Client: A phenylalanine sits on a strand of my target, a bacterial BrnT family toxin, in a site it shares with tyrosines and acidic loops. What suits a nanobody there?

The target: MGVRFEWDPPKAAANLRTHRVSFAEAVTVLEDEFALTREDPDAVEEPRFVTLGLSSLGNLLVVVYAYREPDIIRVISAWKANKHQRVLYEEGRS

The starting nanobody: QWQLVESGGGLVQAGGSLRLSCTASGFTFSNYPMGWYRQTAGNEREWVAFIMSSGRTFYADSVKGRFTISRDNAKNTVYLQMNSLKPEDTAVYYCAAIEIKRVPIAHWGQGTPVTVSS

The two are predicted to dock like this:
């Protein structure tokens, strides 16, 4: 257990209203051994990463998070993957 | 087998400059973000600067305008140019390489001490 997860509670609430994904579910994506992670090309103030993976509830999610401090991942947003992203994820599993 | 070796630390007067270097081996250097962190006794490591694989850079507020991170992919080396140094910049400086698999995982060098005297 070397990684801690953080988030801004108002942003988590807004994400749940808008995207119907809780940040508590979103962070379980980071335990998916088949998850696909890339640098976020749109990051401005701090380094960000985007992960596409399955949550513990079986939802395929896109999760955007910041990582700069050691062992801390700060969740920024999360939503369900679209069909193109699902195809990309399934191809990585083969 | 990821190896990072920092160099360039030392003693410098306030207002002075130092350039830190970190040479990497054991991985494809150009594919991964690199960063500099620093640590004082009794505290957690503090992020200083980040350079993405694309070359984009990010800085902690405390060092903006004074420090510059850069990379030379041909030499597998990341640099930190530290200008206008202050006593509060005194720390052990660590190079980090960020392995991007399913989550970002930092790989650390051994550190290079920097002391800024008044």
């Amino acid at each position: 257990m070397g990684v801690r997860f953080e988030w801004d509670p108002p942003k988590a609430a807004a994400n749940l209203r808008t995207h119907r994904v809780s940040f508590a579910e979103a962070v379980t994506v980071l335990e998916d051994e088949f998850a696909l992670t890339r640098e976020d090309p749109d990051a401005v103030e701090e380094p960000r990463f985007v992960t596409l993976g399955l949550s513990s509830l079986g939802n395929l999610l896109v999760v955007v998070y910041a990582y700069r401090e050691p062992d801390i991942i700060r969740v920024i947003s999360a939503w369900k993957a679209n069909k193109h992203q699902r195809v990309l994820y399934e191809e990585g599993r083969s | 087998q990821w190896q990072l070796v920092e160099s360039g630390g030392g003693l410098v007067q306030a207002g002075g400059s130092l350039r830190l270097s970190c040479t990497a081996s054991g991985f494809t250097f150009s594919n991964y973000p690199m960063g500099w962190y620093r640590q004082t006794a009794g505290n957690e490591r503090e992020w200083v600067a980040f350079i993405m694989s694309s070359g984009r850079t990010f800085y902690a507020d405390s060092v903006k305008g004074r420090f510059t991170i850069s990379r030379d992919n041909a030499k597998n080396t990341v640099y930190l140019q530290m200008n206008s140094l202050k006593p509060e910049d005194t720390a052990v400086y660590y190079c980090a390489a960020i392995e991007i698999k399913r989550v970002p995982i930092a790989h650390w060098g051994q550190g290079t001490p920097v002391t800024v005297s008044s």

Consultant: Every structure and outcome here is computed from models of the complex, not measured. Numbering runs sequentially along each chain, with no antibody scheme.

Your phenylalanine is Phe49, covered by the binder's Pro33 in CDR1 and Ile100 and Pro104 in CDR3. CDR2 follows the target's loop from Glu39 to Pro47, while the framework meets target Arg68 and Pro70. Each round is compared with the parent, the best design so far.

Client: What does I98E/K101Q/R102H do in CDR3?

Consultant: Predicted binding is greatly reduced. In the parent, Ile98 rests on target Tyr67, and the backbones of Lys101 and Arg102 hydrogen-bond to target Thr37. The variant has no reliable placement, but burying glutamate near an acidic surface is plausibly costly.

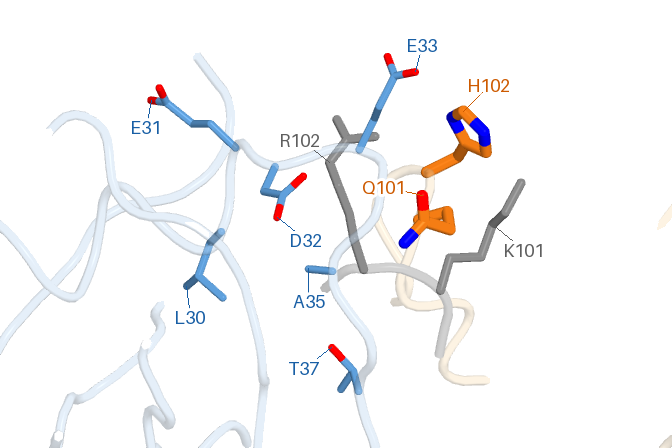
R102H and K101Q overlaid on the parent's pose near target Glu33 and Thr37, with old side chains gray, new ones orange and target residues blue. Only one of the repeated predictions is pictured each time, with dashes for its possible hydrogen bonds; the description keeps to bonds found in a majority of the models.

Client: And S54H/F58K in CDR2?

Consultant: It scores far below the parent. Binder Ser54 only grazes target Glu39, whereas Phe58 lies along target Ala43 through Pro47. Losing that broad nonpolar cover may be the problem, though the new contacts are uncertain.

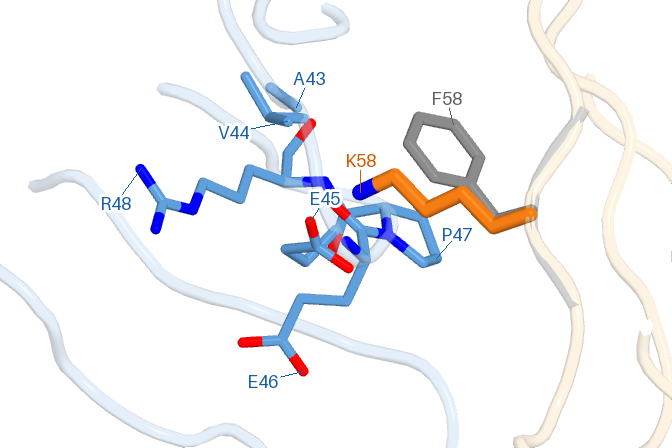
F58K overlaid on the parent's pose beside target Ala43 through Arg48.

Client: How about F50S/R56K/R102L?

Consultant: Predicted binding is essentially unchanged, so the parent stays. Binder Ser50 still touches target Pro47, and Lys56 keeps the hydrogen bond to the target's Ala43 backbone but not Pro41. Leu102 trades a backbone bond to target Thr37 for contact with Glu33. Gains and losses may cancel.

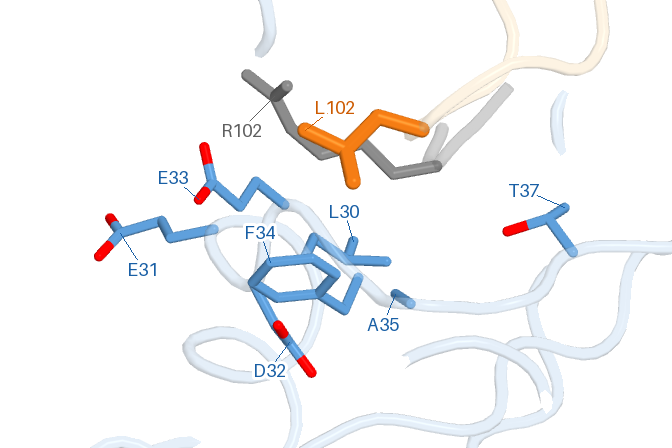
R102L beside target Leu30 through Ala35 and Thr37.

Client: What happens with R56S/F58S/I100Y?

Consultant: It comes out behind in the prediction. Binder Ser56 no longer reaches the target backbone, and Ser58 touches only target Glu45 and Glu46. Tyr100 adds contact with target Arg38, apparently without making up for the shortened CDR2 side chains.

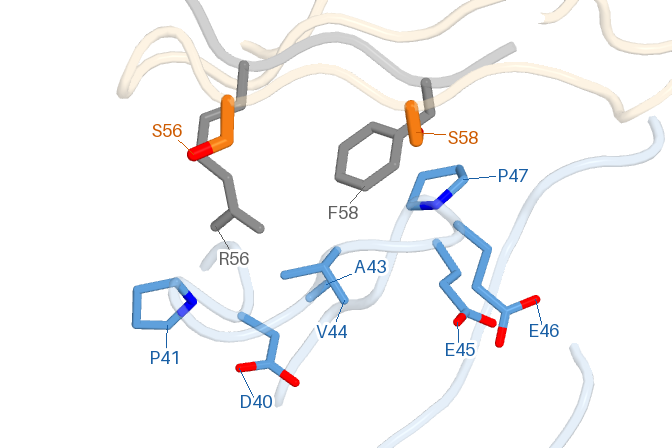
F58S and R56S along the target loop between Asp40 and Pro47.

Client: And P33H/F58N/K101L, across all the CDRs?

Consultant: This is predicted to diminish binding sharply. The parent's Pro33 fits against target Glu39 and Phe49, where histidine may be too bulky, and asparagine offers less nonpolar surface than Phe58. Without a dependable model, both explanations are guesses.

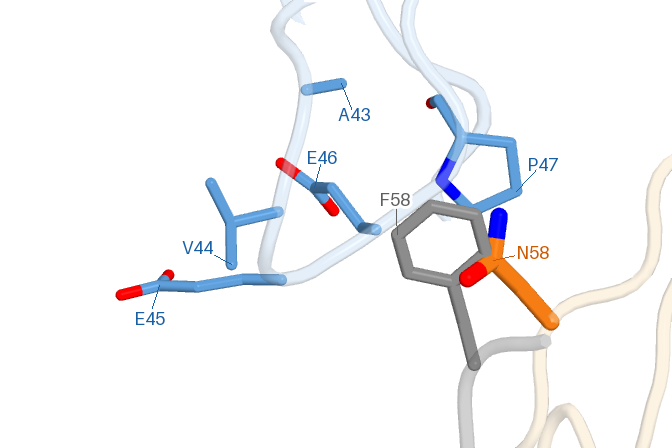
F58N beside target Ala43 through Pro47.

Client: What of F50Y/S54K/R56Y?

Consultant: Predicted binding is reduced. Binder Tyr50 stays on target Pro47, but neither Lys54 nor Tyr56 holds a contact, and Arg56's hydrogen bonds to the target's Pro41 and Ala43 backbone disappear. A positive charge near this acidic loop seems insufficient in itself.

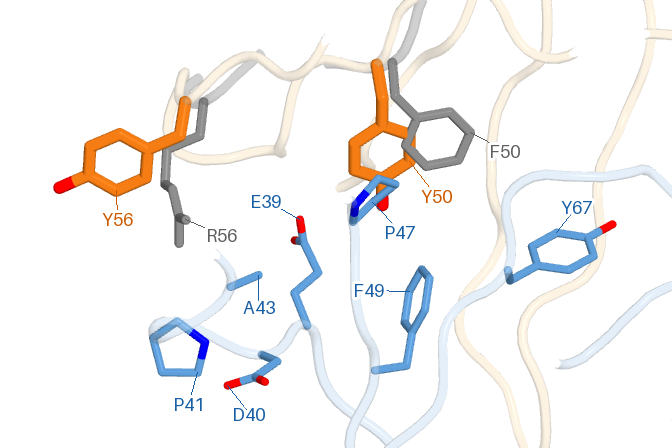
F50Y and R56Y with target Pro41, Ala43, Pro47 and Phe49.

Client: How does S53R/F58Y/V103I fare?

Consultant: It scores below the parent. Binder Tyr58 adds a hydrogen bond to the target's Ala43 backbone, and Ile103 reaches target Val3 and Ile73 as well as Leu30. However, Arg53 loses serine's side-chain hydrogen bond to target Glu39, which may outweigh those additions.

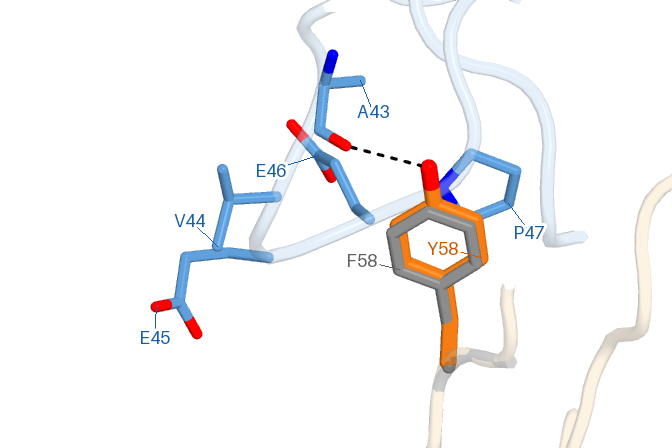
F58Y against target Ala43 through Pro47.

Client: And R56F/F58L/K101H?

Consultant: It falls far behind in the prediction, with no trustworthy arrangement of the complex. Phenylalanine cannot donate the hydrogen bonds that binder Arg56 gives the target backbone, and leucine may cover the loop less well than Phe58.

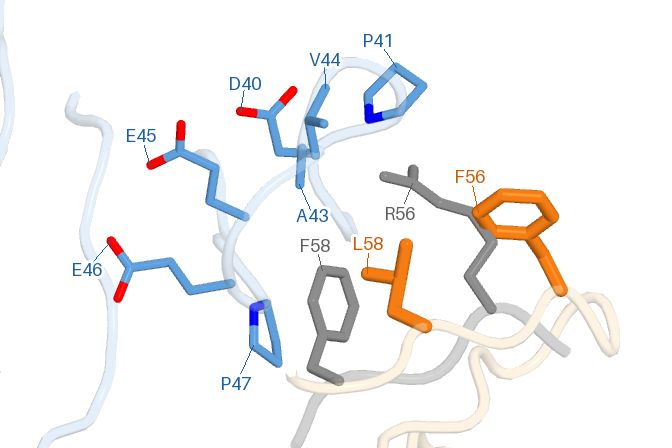
F58L and R56F near target Pro41 and Ala43 through Pro47.

Client: What about R56K/F58M?

Consultant: Predicted binding is improved, and this becomes the parent. Binder Lys56 bonds to the target's Ala43 backbone, and Met58 lies on target Ala43, Val44 and Glu46. A charged donor and a nonpolar cover both survive, but the contacts shrink, so they don't explain the gain.

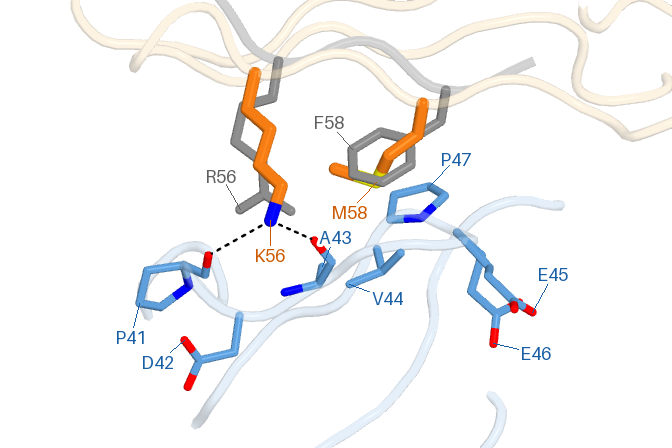
F58M and R56K along target Pro41 through Pro47.

Client: From there, P33I/F50L?

Consultant: It scores far below the new parent. Binder Pro33 and Phe50 normally meet target Phe49 and Pro47, respectively. Both substitutions stay hydrophobic, which suggests that shape matters here, although the variant cannot be placed with confidence.

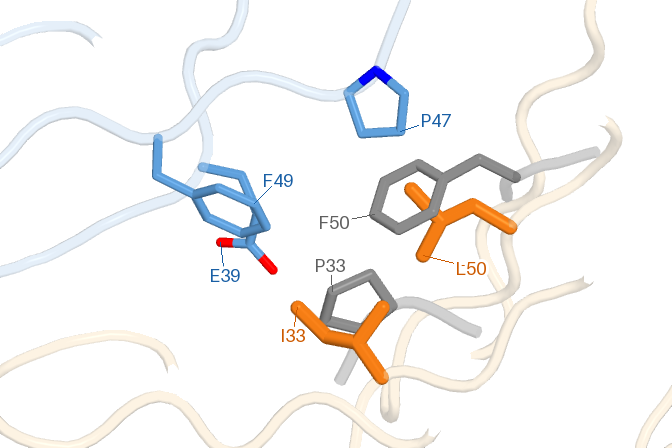
P33I and F50L with target Glu39, Pro47 and Phe49.

Client: And I98L/P104T?

Consultant: Predicted binding drops steeply. The parent's Ile98 and Pro104 share the target's aromatic patch of Phe49, Tyr65 and Tyr67. Altered branching or a polar hydroxyl might disturb that fit, but the new contacts are unresolved.

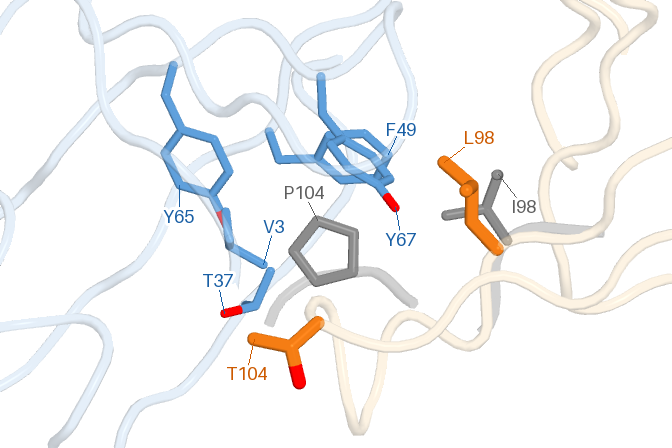
P104T and I98L overlaid on the parent's pose at target Phe49, Tyr65 and Tyr67.

Client: What does I98V/K101T/P104W give?

Consultant: It is predicted to diminish binding greatly, and no reliable pose emerges. Binder Lys101 hardly meets target Thr37 in this parent, so I suspect the aromatic patch, where valine may leave a gap and tryptophan may crowd the rings.

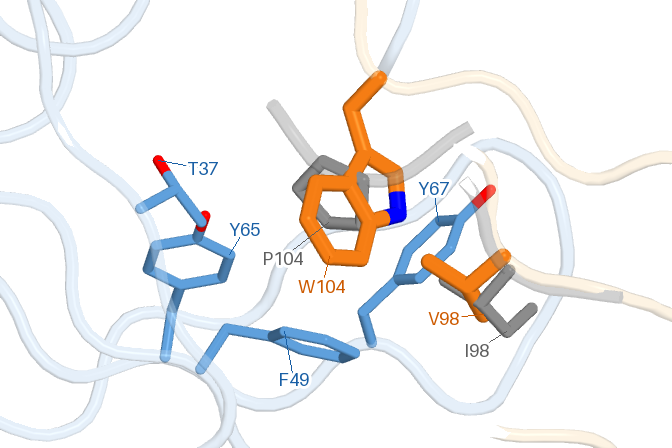
P104W and I98V overlaid on the parent's pose near target Thr37, Phe49, Tyr65 and Tyr67.

Client: How about S53N/I100N?

Consultant: That comes out far behind in the prediction. Binder Ser53 hydrogen-bonds to target Glu39, and Ile100 spans target Thr37, Glu39 and Phe49. Asparagines could upset the bonding geometry and put a polar amide against the ring, though the model is too uncertain to tell.

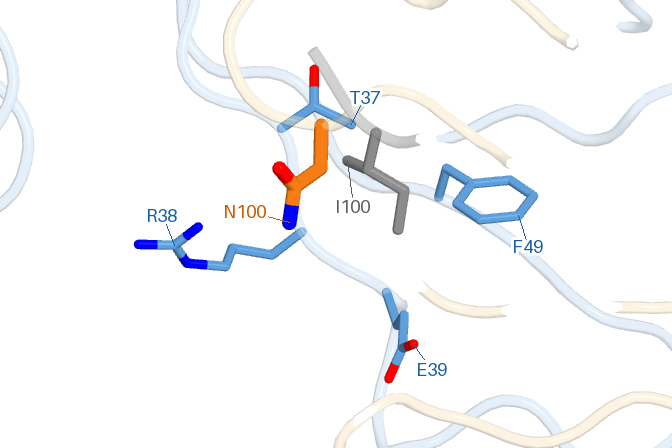
I100N among target Thr37, Arg38, Glu39 and Phe49.

Client: And M52Y/M58F/I105K?

Consultant: It scores above the parent and is carried forward. Where binder Met52 touches only target Glu39, Tyr52 also meets Asp40 and Pro47 and hydrogen-bonds to the target backbone at Asp40 and Arg48. A ring tipped with a hydroxyl can both fill space and anchor a loop. The restored Phe58 regains target Pro47, while Lys105 makes no lasting contact. Tyr52 looks the likeliest contributor, but it isn't isolated.

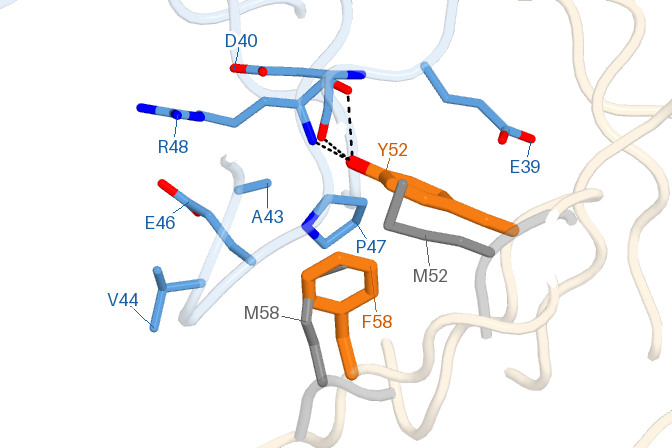
M58F and M52Y with target Glu39, Asp40, Pro47 and Arg48.

Client: What follows from F29V/I100L?

Consultant: Predicted binding is reduced. Binder Leu100 keeps target Thr37 and Phe49 and adds Arg38, while framework Tyr37 loses its packing against target Arg68. Binder position 29 stays off the target either way, so the contacts explain little. Phe29 might support CDR1 from within.

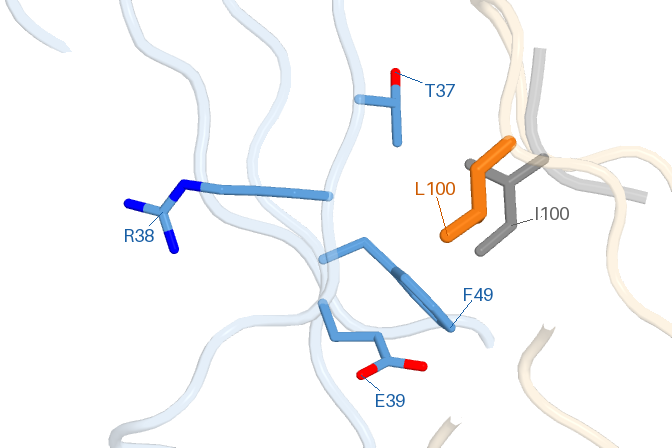
I100L beside target Thr37 through Glu39 and Phe49.

Client: And Y52M/V103Y/P104L?

Consultant: This comes out behind in the prediction. Binder Met52 cannot make tyrosine's hydrogen bonds to the target backbone, a plausible cost. Tyr103 leaves target Val3 and Leu30 for Met1, whereas Leu104 keeps proline's aromatic partners.

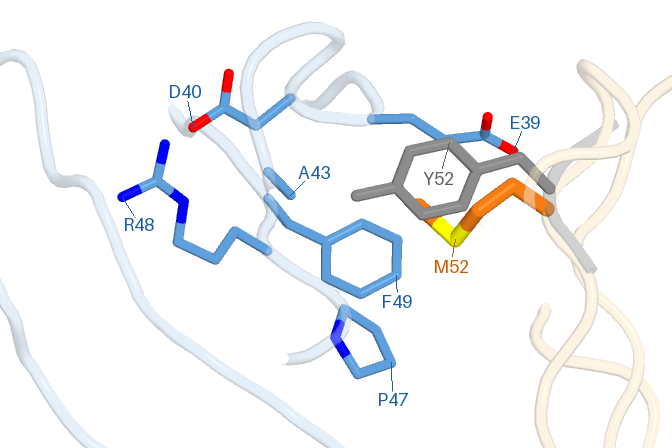
Y52M near target Glu39, Asp40, Pro47, Arg48 and Phe49.

Client: What about R102G/P104L/A106L in CDR3?

Consultant: It is predicted to boost binding and becomes the parent. Binder Gly102 gives up arginine's contacts with target Leu30, Glu31 and Glu33 and the backbone bond to Thr37. Leu104 rests on target Tyr65 and Tyr67, leaving Phe49 to regain contact with binder Ile98. Leu106 reaches target Pro70, where alanine only brushes Tyr67. That added nonpolar contact may help, as may a more flexible loop, but the credit can't be divided.

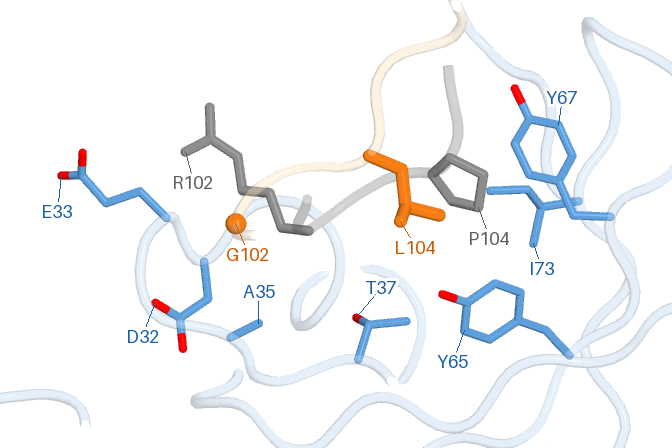
R102G and P104L with target Glu33, Thr37, Tyr65 and Tyr67.

Client: Which design is best overall?

Consultant: This last one, carrying M52Y/R56K/R102G/P104L/I105K/A106L. It scores far above the start, with a confidently predicted interface.

Its sequence: QWQLVESGGGLVQAGGSLRLSCTASGFTFSNYPMGWYRQTAGNEREWVAFIYSSGKTFYADSVKGRFTISRDNAKNTVYLQMNSLKPEDTAVYYCAAIEIKGVLKLHWGQGTPVTVSS

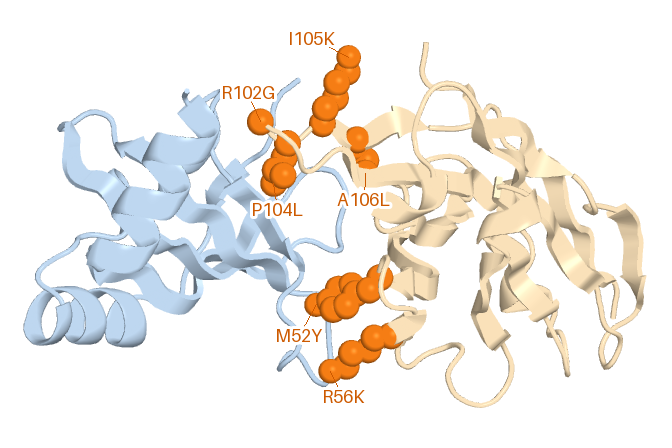
The whole final complex, with the target pale blue, the binder pale orange and side chains that differ from the start as orange spheres.

Client: So what does this target want from a binder?

Consultant: Along the target's acidic loop, the predictions favor well-placed hydrogen bonds plus nonpolar cover. On the binder, that means tyrosine at 52 and lysine or arginine at 56 to reach the target backbone, serine at 53 for target Glu39, and phenylalanine or methionine at 58.

Over target Phe49, Tyr65, Tyr67 and Pro70, they favor compact hydrophobic binder residues: Pro33, Ile98, Ile100, proline or leucine at 104, and Leu106. Framework Tyr37, Trp47 and Trp108 complete the interface around target Arg68 and Pro70, and binder Lys64 pairs with target Glu45. Arginine at binder position 102 appears dispensable.

Because substitutions come in groups, the warnings are inferences. The predictions disfavor designs with small polar or charged residues at 58, aromatics at 56, or polar or oversized side chains against the aromatic patch. Even isoleucine-to-leucine swaps at 98 and 100 deserve caution.